User: The target is a bacterial Pleckstrin homology domain-containing protein: MGFFGKDNRGNENPFFKEFLLDGEEILCSFKGVRDELVFTPSRIIMMNAQGLTGKKKEFRFFQYSKINSYAIQNSGTFDLDSEIKLVIGSVEYEFGLGKGVDVISIGKLMSGLIQ

The starting design is a 74-residue minibinder: DKEEKFRRKLKDAIRKVESLFKSVDSLKIEIDEDTIRIELEDPKTNKKLIYRFKLKDGKLILIDAKEVEIKVKQ

Folding the sequences together gives this model.
């Protein structure tokens, strides 16, 4: 599970450019300490830096067409973090979003793209 | 320059795997120096396919391929 508290659009790790399809644009992106989360029209891409130096990179790709269900939990308290859960195949994924992330707008974005 | 060339070779390798990706639930790519690990979950077989490649002389060399069964939850 990653934690993403900072809007990072326009400052994404260069490796994301290599994974984008022709004409695919980044709709929004968020940055954690060792993690980046990117939303495109067709998928969510998550990067995690691993190891002591952070040189090892792991990329996970979540196609909207493969999401069985998703849940967005708003804390209900203005100082608490929100959470997104995805179910893909038989696996559940969770990632946390800091209070500065507009989780309602992300939910609307995902609802429009999953269809 | 060297890193950019590596990224281009990685993109070519991903394109070769992308046809498999269209039929699977998820894709994970791990990059560690010159080693690339690609994990695919196949919904048709409930299996995870794990491929490991090494980049050598501008070519991607398959060094390992294995299959792991995924527990199905109802």
């Amino acid at each position: 599970m990653g934690f993403f508290g900072k809007d990072n659009r326009g400052n994404e790790n260069p490796f994301f450019k290599e994974f984008l399809l022709d004409g695919e644009e980044i709709l929004c992106s968020f940055k954690g300490v060792r993690d980046e989360l990117v939303f495109t029209p067709s998928r969510i891409i998550m990067m995690n830096a691993q190891g002591l130096t952070g040189k090892k990179k792991e990329f996970r790709f979540f196609q909207y067409s493969k999401i069985n269900s998703y849940a967005i939990q708003n804390s209900g308290t203005f100082d608490l973090d929100s959470e997104i859960k995805l179910v893909i195949g038989s696996v559940e994924y969770e990632f946390g979003l800091g209070k500065g992330v507009d989780v309602i707008s992300i939910g609307k974005l995902m609802s429009g793209l999953i269809q | 320059d060297k890193e950019e060339k590596f990224r281009r070779k990685l993109k070519d390798a991903i394109r070769k795997v992308e046809s498999l990706f269209k039929s699977v639930d998820s894709l994970k790519i791990e990059i560690d120096e010159d080693t690339i690990r690609i994990e695919l979950e196949d919904p048709k077989t409930n299996k995870k396919l794990i491929y490991r490649f090494k980049l050598k002389d501008g070519k991607l060399i398959l060094i390992d391929a294995k299959e792991v069964e995924i527990k199905v939850k109802q």

Where do they meet?

Reply: The binder's first strand pairs with a target strand through backbone hydrogen bonds to target K57, F59 and F61. Its first helix lies against target F15, E18 and F19, which are also helical. All structures and outcomes here are computed predictions, with no experimental support. Each variant is built on and compared with the best design so far, called the reference.

User: Binder L10, in the first helix, rests against target F19, while loop residue I70 has no steady contact. Do L10->A and I70->S do anything to binding at all?

Reply: Yes, they are predicted to weaken it, and the binder can no longer be placed confidently. Alanine may be too small to cover target F19, though the two replacements are not separated.

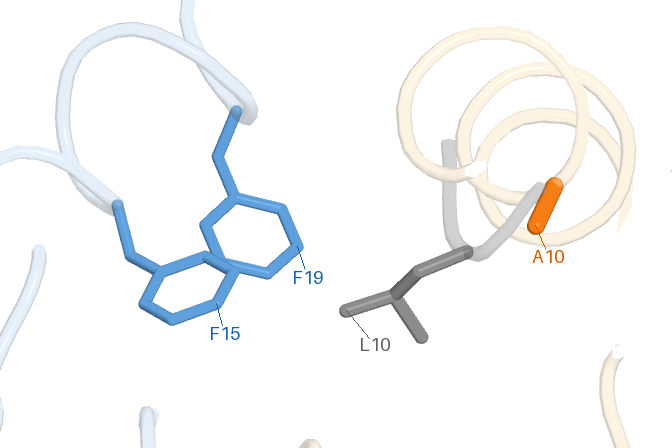
Binder L10->A is shown near target F15 and F19, with the old side chain gray, the new one orange and target residues blue. Only one of the repeated predictions is pictured each time, with dashes for its possible hydrogen bonds; only those that persist from model to model count as bonds in the text.

User: In the same helix, I14 also touches target F19, and F21 has no steady partner. Do I14->A and F21->L disrupt association?

Reply: Yes, predicted association suffers, and no reliable pose emerges. Trimming another hydrophobic side chain beside target F19 is a plausible cause, although F21->L may contribute.

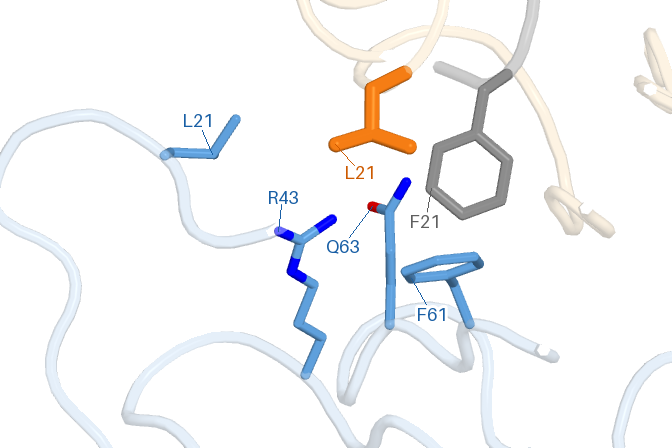
Binder F21->L is shown with target L21, R43, F61 and Q63.

User: Binder K28, on the first strand, forms a salt bridge with target E58 and lies against the like-charged R60. Binder P43, in a loop, makes no lasting contact. Do K28->R and P43->F make a better binder?

Reply: Yes, in the prediction they do, and this variant becomes the reference. R28 keeps the lysine's contacts, while F43 reaches target I88, G89 and V91. Binder R7 also gains target P14, and binder I29 gains target F19. The new ring covering a hydrophobic patch is a likely benefit, but neither replacement is tested alone.

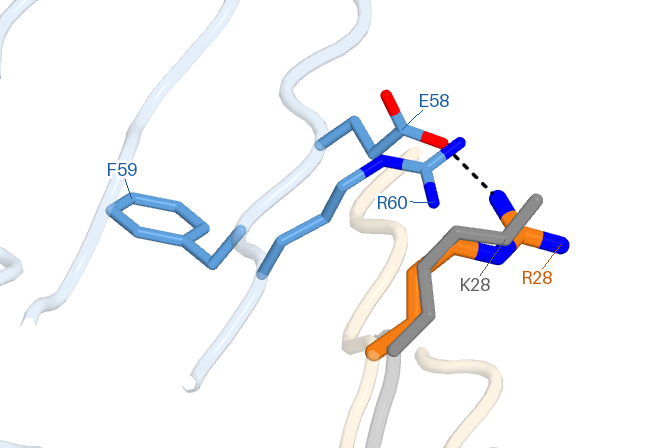
Binder K28->R is shown with target E58, F59 and R60.

User: The next variant combines E18->I, E30->A, I31->V and F43->V. The binder's helical E18 grazes target L21, and its F43 covers that patch. On its strand, E30 bridges to target K56 and I31 touches target F15 and F59. Is binding lower or higher afterward?

Reply: Lower, as modelled. I18 has no steady contact, and A30 loses the salt bridge, though binder D32 gains one with target K56. V31 keeps only its backbone hydrogen bond, and V43 reaches only target G89. Reduced hydrophobic coverage probably contributes.

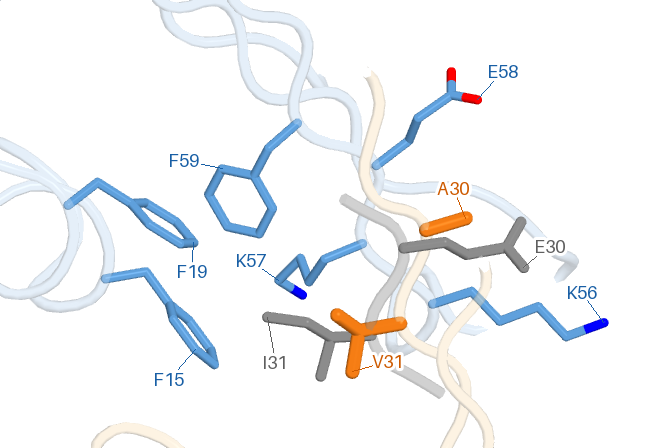
Binder I31->V and E30->A are shown with target F15, F19 and K56 through F59.

User: Binder R7, in the helix, lies across target P14, F15 and E18, and binder R28 pairs with target E58. Are R7->T and R28->Q neutral for binding?

Reply: No, they are predicted to be detrimental. T7 touches only target E18, while Q28 trades the salt bridge for hydrogen bonds to target E58 and R60. Threonine's shorter reach may be the cost, but the effects cannot be separated.

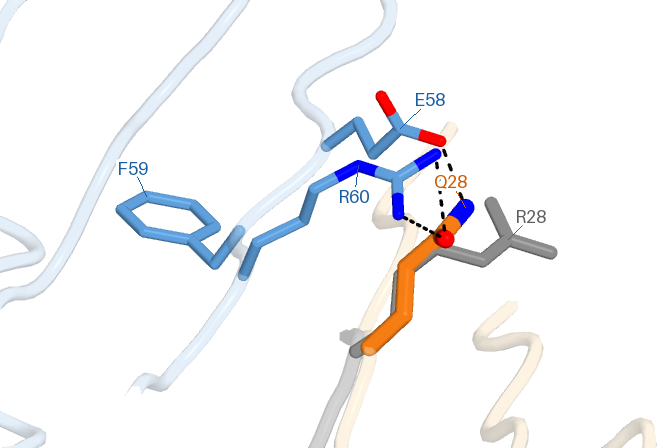
Binder R28->Q is shown with target E58, F59 and R60.

User: Binder K11, in the helix, only brushes target E18, as strand residue S26 does target Y93. Do K11->R and S26->V weaken binding?

Reply: No, they strengthen predicted binding, and both enter the reference. R11 forms a salt bridge with target E18, and V26 meets target F61, which binder L27's side chain stops touching. Arginine's reach and valine's hydrophobic, strand-favoring character could each help.

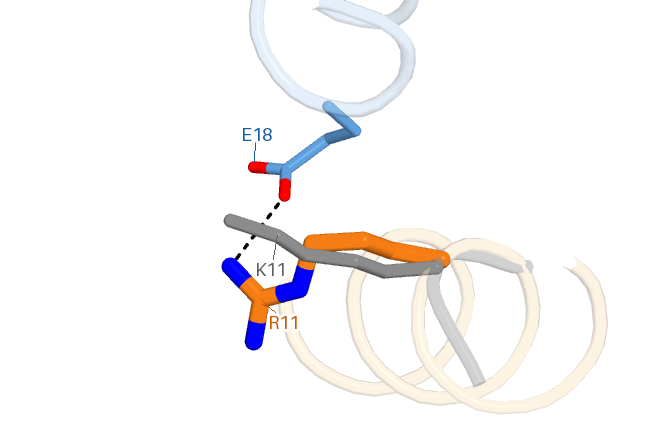
Binder K11->R is shown with target E18.

User: Binder R8, in the helix, grazes target E18. On the strand, D25 touches target Q63 and bridges to target K66, while R28 and E30 both meet target E58. Do R8->K, D25->N, R28->F and E30->L do anything to binding?

Reply: Not really; the prediction is about the same, so the reference stays. K8 remains marginal, and N25 keeps only target Q63. F28 lies against target E58 and R60, and L30 against target K56 and E58. Added packing and the removal of an acid beside target E58 may offset the lost salt bridges.

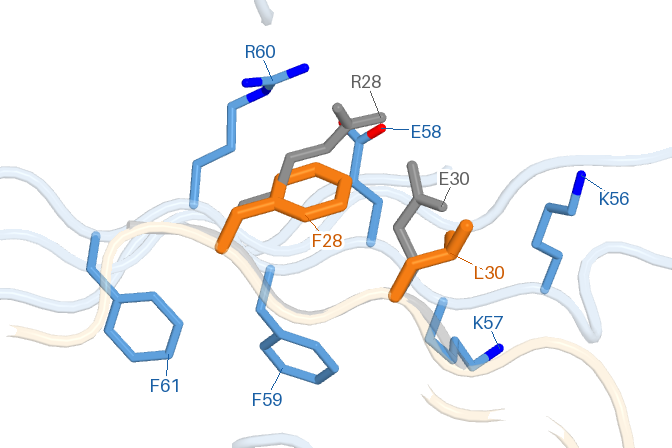
Binder R28->F and E30->L are shown with target K56 through F61.

User: Starting from those same contacts, do R8->M and D25->Y disrupt association?

Reply: No, modelled association is essentially unaffected, and neither is kept. M8 still only skims target E18. Y25 touches target Q63 and K66 without the salt bridge, suggesting that this charge pair is replaceable.

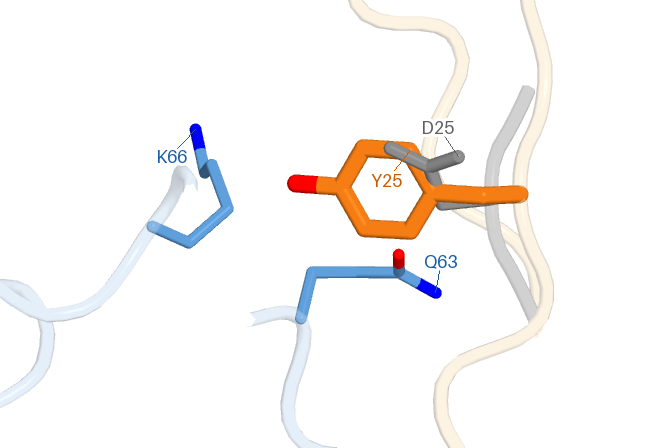
Binder D25->Y is shown with target Q63 and K66.

User: Binder L27 pairs its backbone with target F61, and E30 sits beside target E58. Binder V68, on the fourth strand, has no steady contact, and loop residue K73 grazes target S90. Do L27->M, E30->I, V68->K and K73->G make a better binder?

Reply: No, it is predicted to be no different, and the reference holds. M27 adds side-chain contact with target F61, I30 touches target K56 and E58, and K68 and G73 have no steady partners. Binder V26 shifts from target F61 to I88, so gains and losses may cancel.

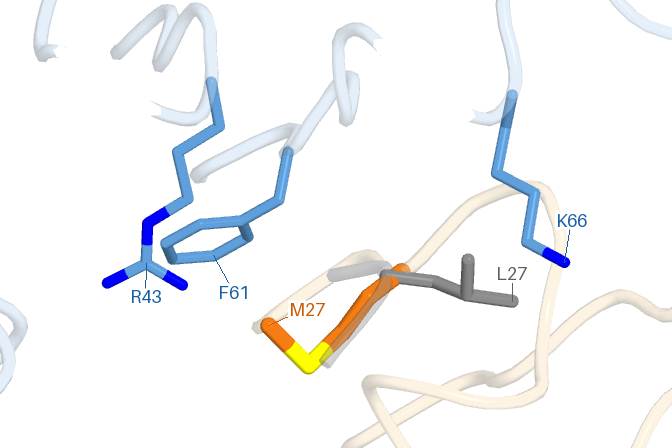
Binder L27->M is shown with target R43, F61 and K66.

User: Binder I14 touches target F19, binder F21 has no steady partner, and L27 and E30 are as before. Is binding lower or higher after I14->L, F21->Q, L27->M and E30->R?

Reply: Higher, by prediction, and all four are carried forward. L14 retains target F19, Q21 hydrogen-bonds to target R43 and, through backbone, to Q63, and M27 rests on target F61. R30 turns a like-charge pairing with target E58 into a salt bridge. Binder K22 and V24 gain backbone hydrogen bonds to target Q63, and binder E18 settles against target L21. The new polar contacts plausibly help, though no single replacement can take the credit.

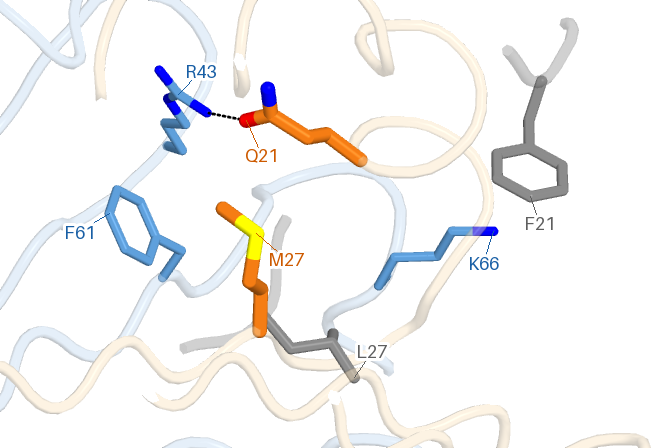
Binder L27->M and F21->Q are shown with target R43, F61 and K66.

User: Binder R11 has a salt bridge with target E18, and strand residue D32 has one with target K56. Are R11->T and D32->E neutral?

Reply: No, the computed effect is detrimental. E32 preserves its bridge, whereas T11 offers target E18 only a hydrogen bond, and binder E18 loses target L21. Losing the arginine seems the likelier cause.

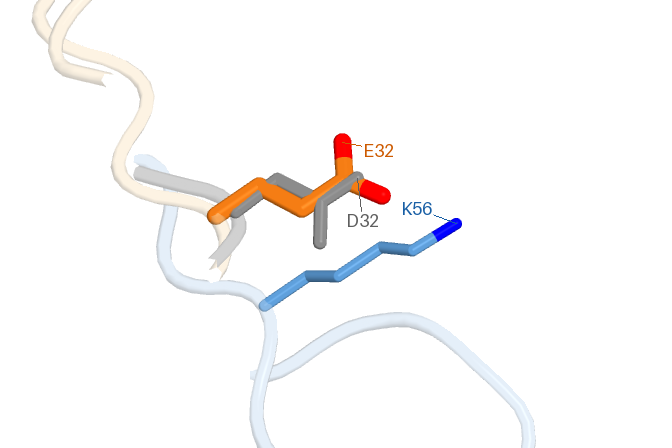
Binder D32->E is shown with target K56.

User: Binder I29 sits against target F19 and F61 and pairs its backbone with target F59. The binder's terminal Q74 has no steady contact. Do I29->Q and Q74->E weaken binding?

Reply: Yes, predicted binding is far weaker, with no dependable pose. A polar amide probably suits this aromatic surface poorly, although Q74 changes too.

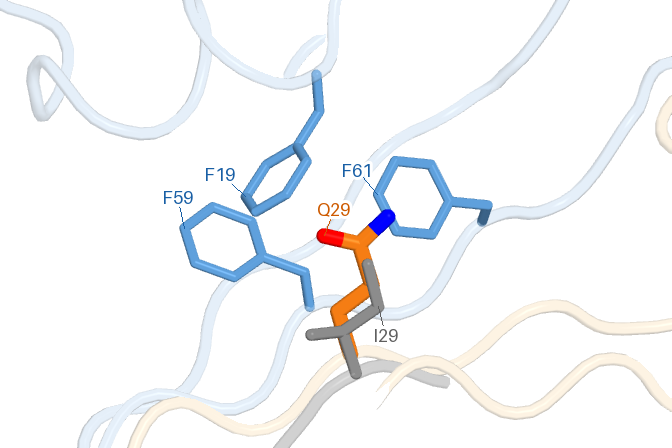
Binder I29->Q is shown with target F19, F59 and F61.

User: Binder E3, early in the helix, brushes target F15, and R11 bridges to target E18. Do E3->T and R11->Y affect binding at all?

Reply: Yes, they are expected to weaken it. T3 makes fuller contact with target F15, but Y11 hardly reaches target E18, and binder E18 again loses target L21. This adds to the suggestion that position 11 benefits from a long, positive side chain.

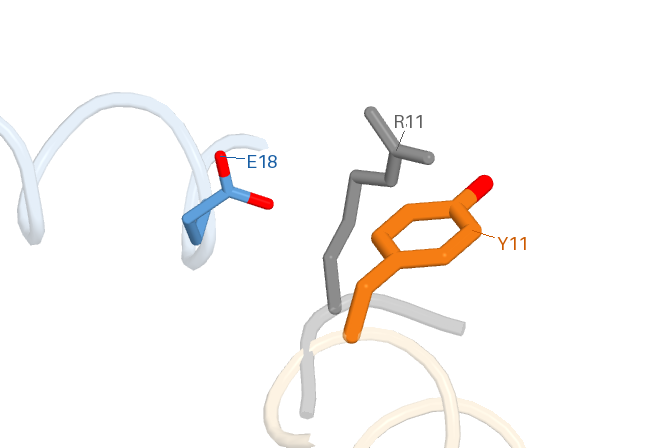
Binder R11->Y is shown with target E18.

User: Binder V24, in a loop, has a backbone hydrogen bond to target Q63, and D25 now touches target I88. With I29 and Q74 placed as before, do V24->E, D25->I, I29->K and Q74->V disrupt association?

Reply: Yes, severely in the prediction, leaving no trustworthy pose to read contacts from. Burying a charge against target F19 and F61 would be costly, which fits the glutamine result, but the other replacements may share the blame.

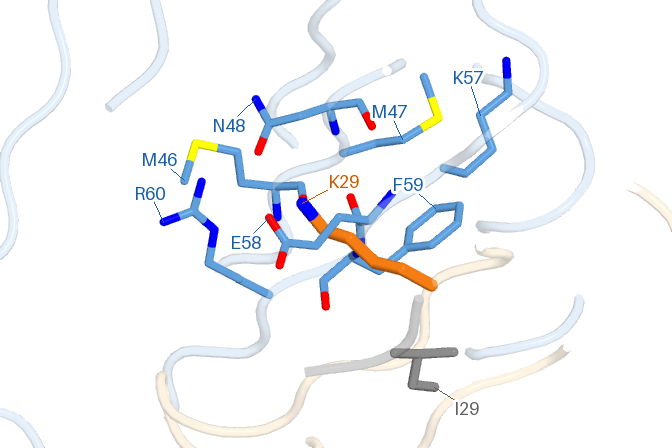
Binder I29->K, with the variant laid onto the reference's pose, is shown near target M46 through N48 and K57 through R60.

User: Binder E3 skims target F15, and R7 spans target P14, F15 and E18. Do E3->A and R7->V make a better binder?

Reply: No, a worse one is predicted. A3 has no steady contact, and V7 keeps target F15 and E18 but misses P14. Both shorter residues tried at position 7 lose that proline, so reach may matter, though neither is tested alone.

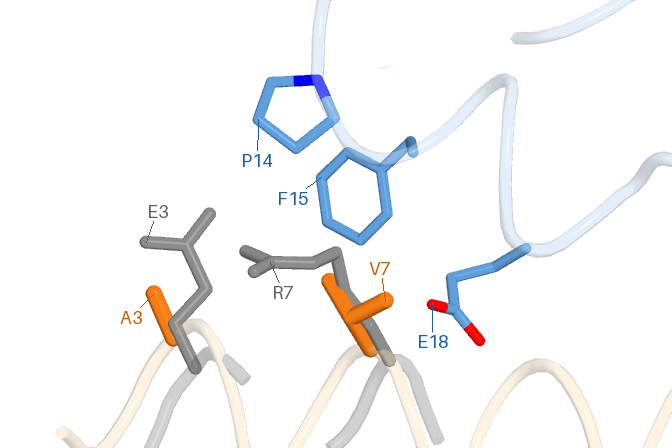
Binder R7->V and E3->A are shown with target P14, F15 and E18.

User: Binder L10 now touches target F15 and F19, while L55, on the third strand, has no steady target contact. Is binding lower or higher after L10->I and L55->F?

Reply: Higher in the prediction, so both are kept. I10 touches the same two rings, and F55 gains no target partner. The contacts do not explain the improvement.

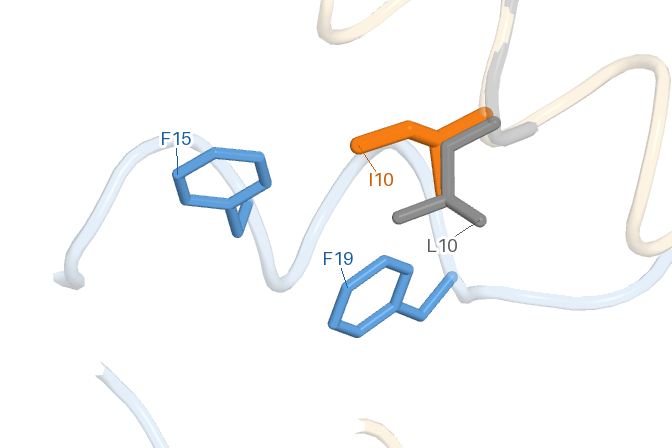
Binder L10->I is shown with target F15 and F19.

User: Which design is best overall?

Reply: That last variant, whose predicted interface is confident and far better than the starting one. It carries L10->I, K11->R, I14->L, F21->Q, S26->V, L27->M, K28->R, E30->R, P43->F and L55->F.

Its sequence is: DKEEKFRRKIRDALRKVESLQKSVDVMRIRIDEDTIRIELEDFKTNKKLIYRFKFKDGKLILIDAKEVEIKVKQ

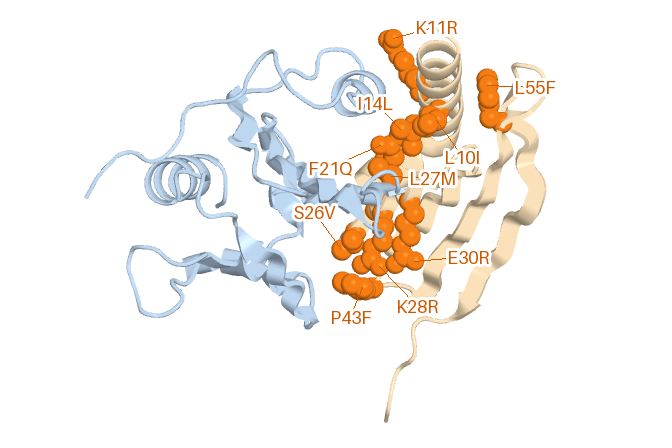
The final complex is shown with the target pale blue, the binder pale orange and side chains that differ from the start as orange spheres.

User: What does this target want from a binder?

Reply: The predictions favor a paired strand and a helix that together cover its aromatic residues. Binder M27, I29 and I31 supply the backbone pairing and, with I10 and L14, put sizeable aliphatic side chains against target F15, F19, F59 and F61. Binder V26 and F43 extend that coverage around target I88.

Around this core, they favor long or complementary polar side chains: R7 reaching target P14, R11 beside target E18, R28 and R30 at target E58, Q21 at target R43, and an acid at position 32 facing target K56. Binder positions 8 and 25 appear tolerant.

Because replacements come in groups, these individual preferences are inferences. The predictions argue against shrinking the hydrophobic contacts, against giving up the arginines at binder positions 7 and 11, and most strongly against a polar or charged side chain at binder position 29.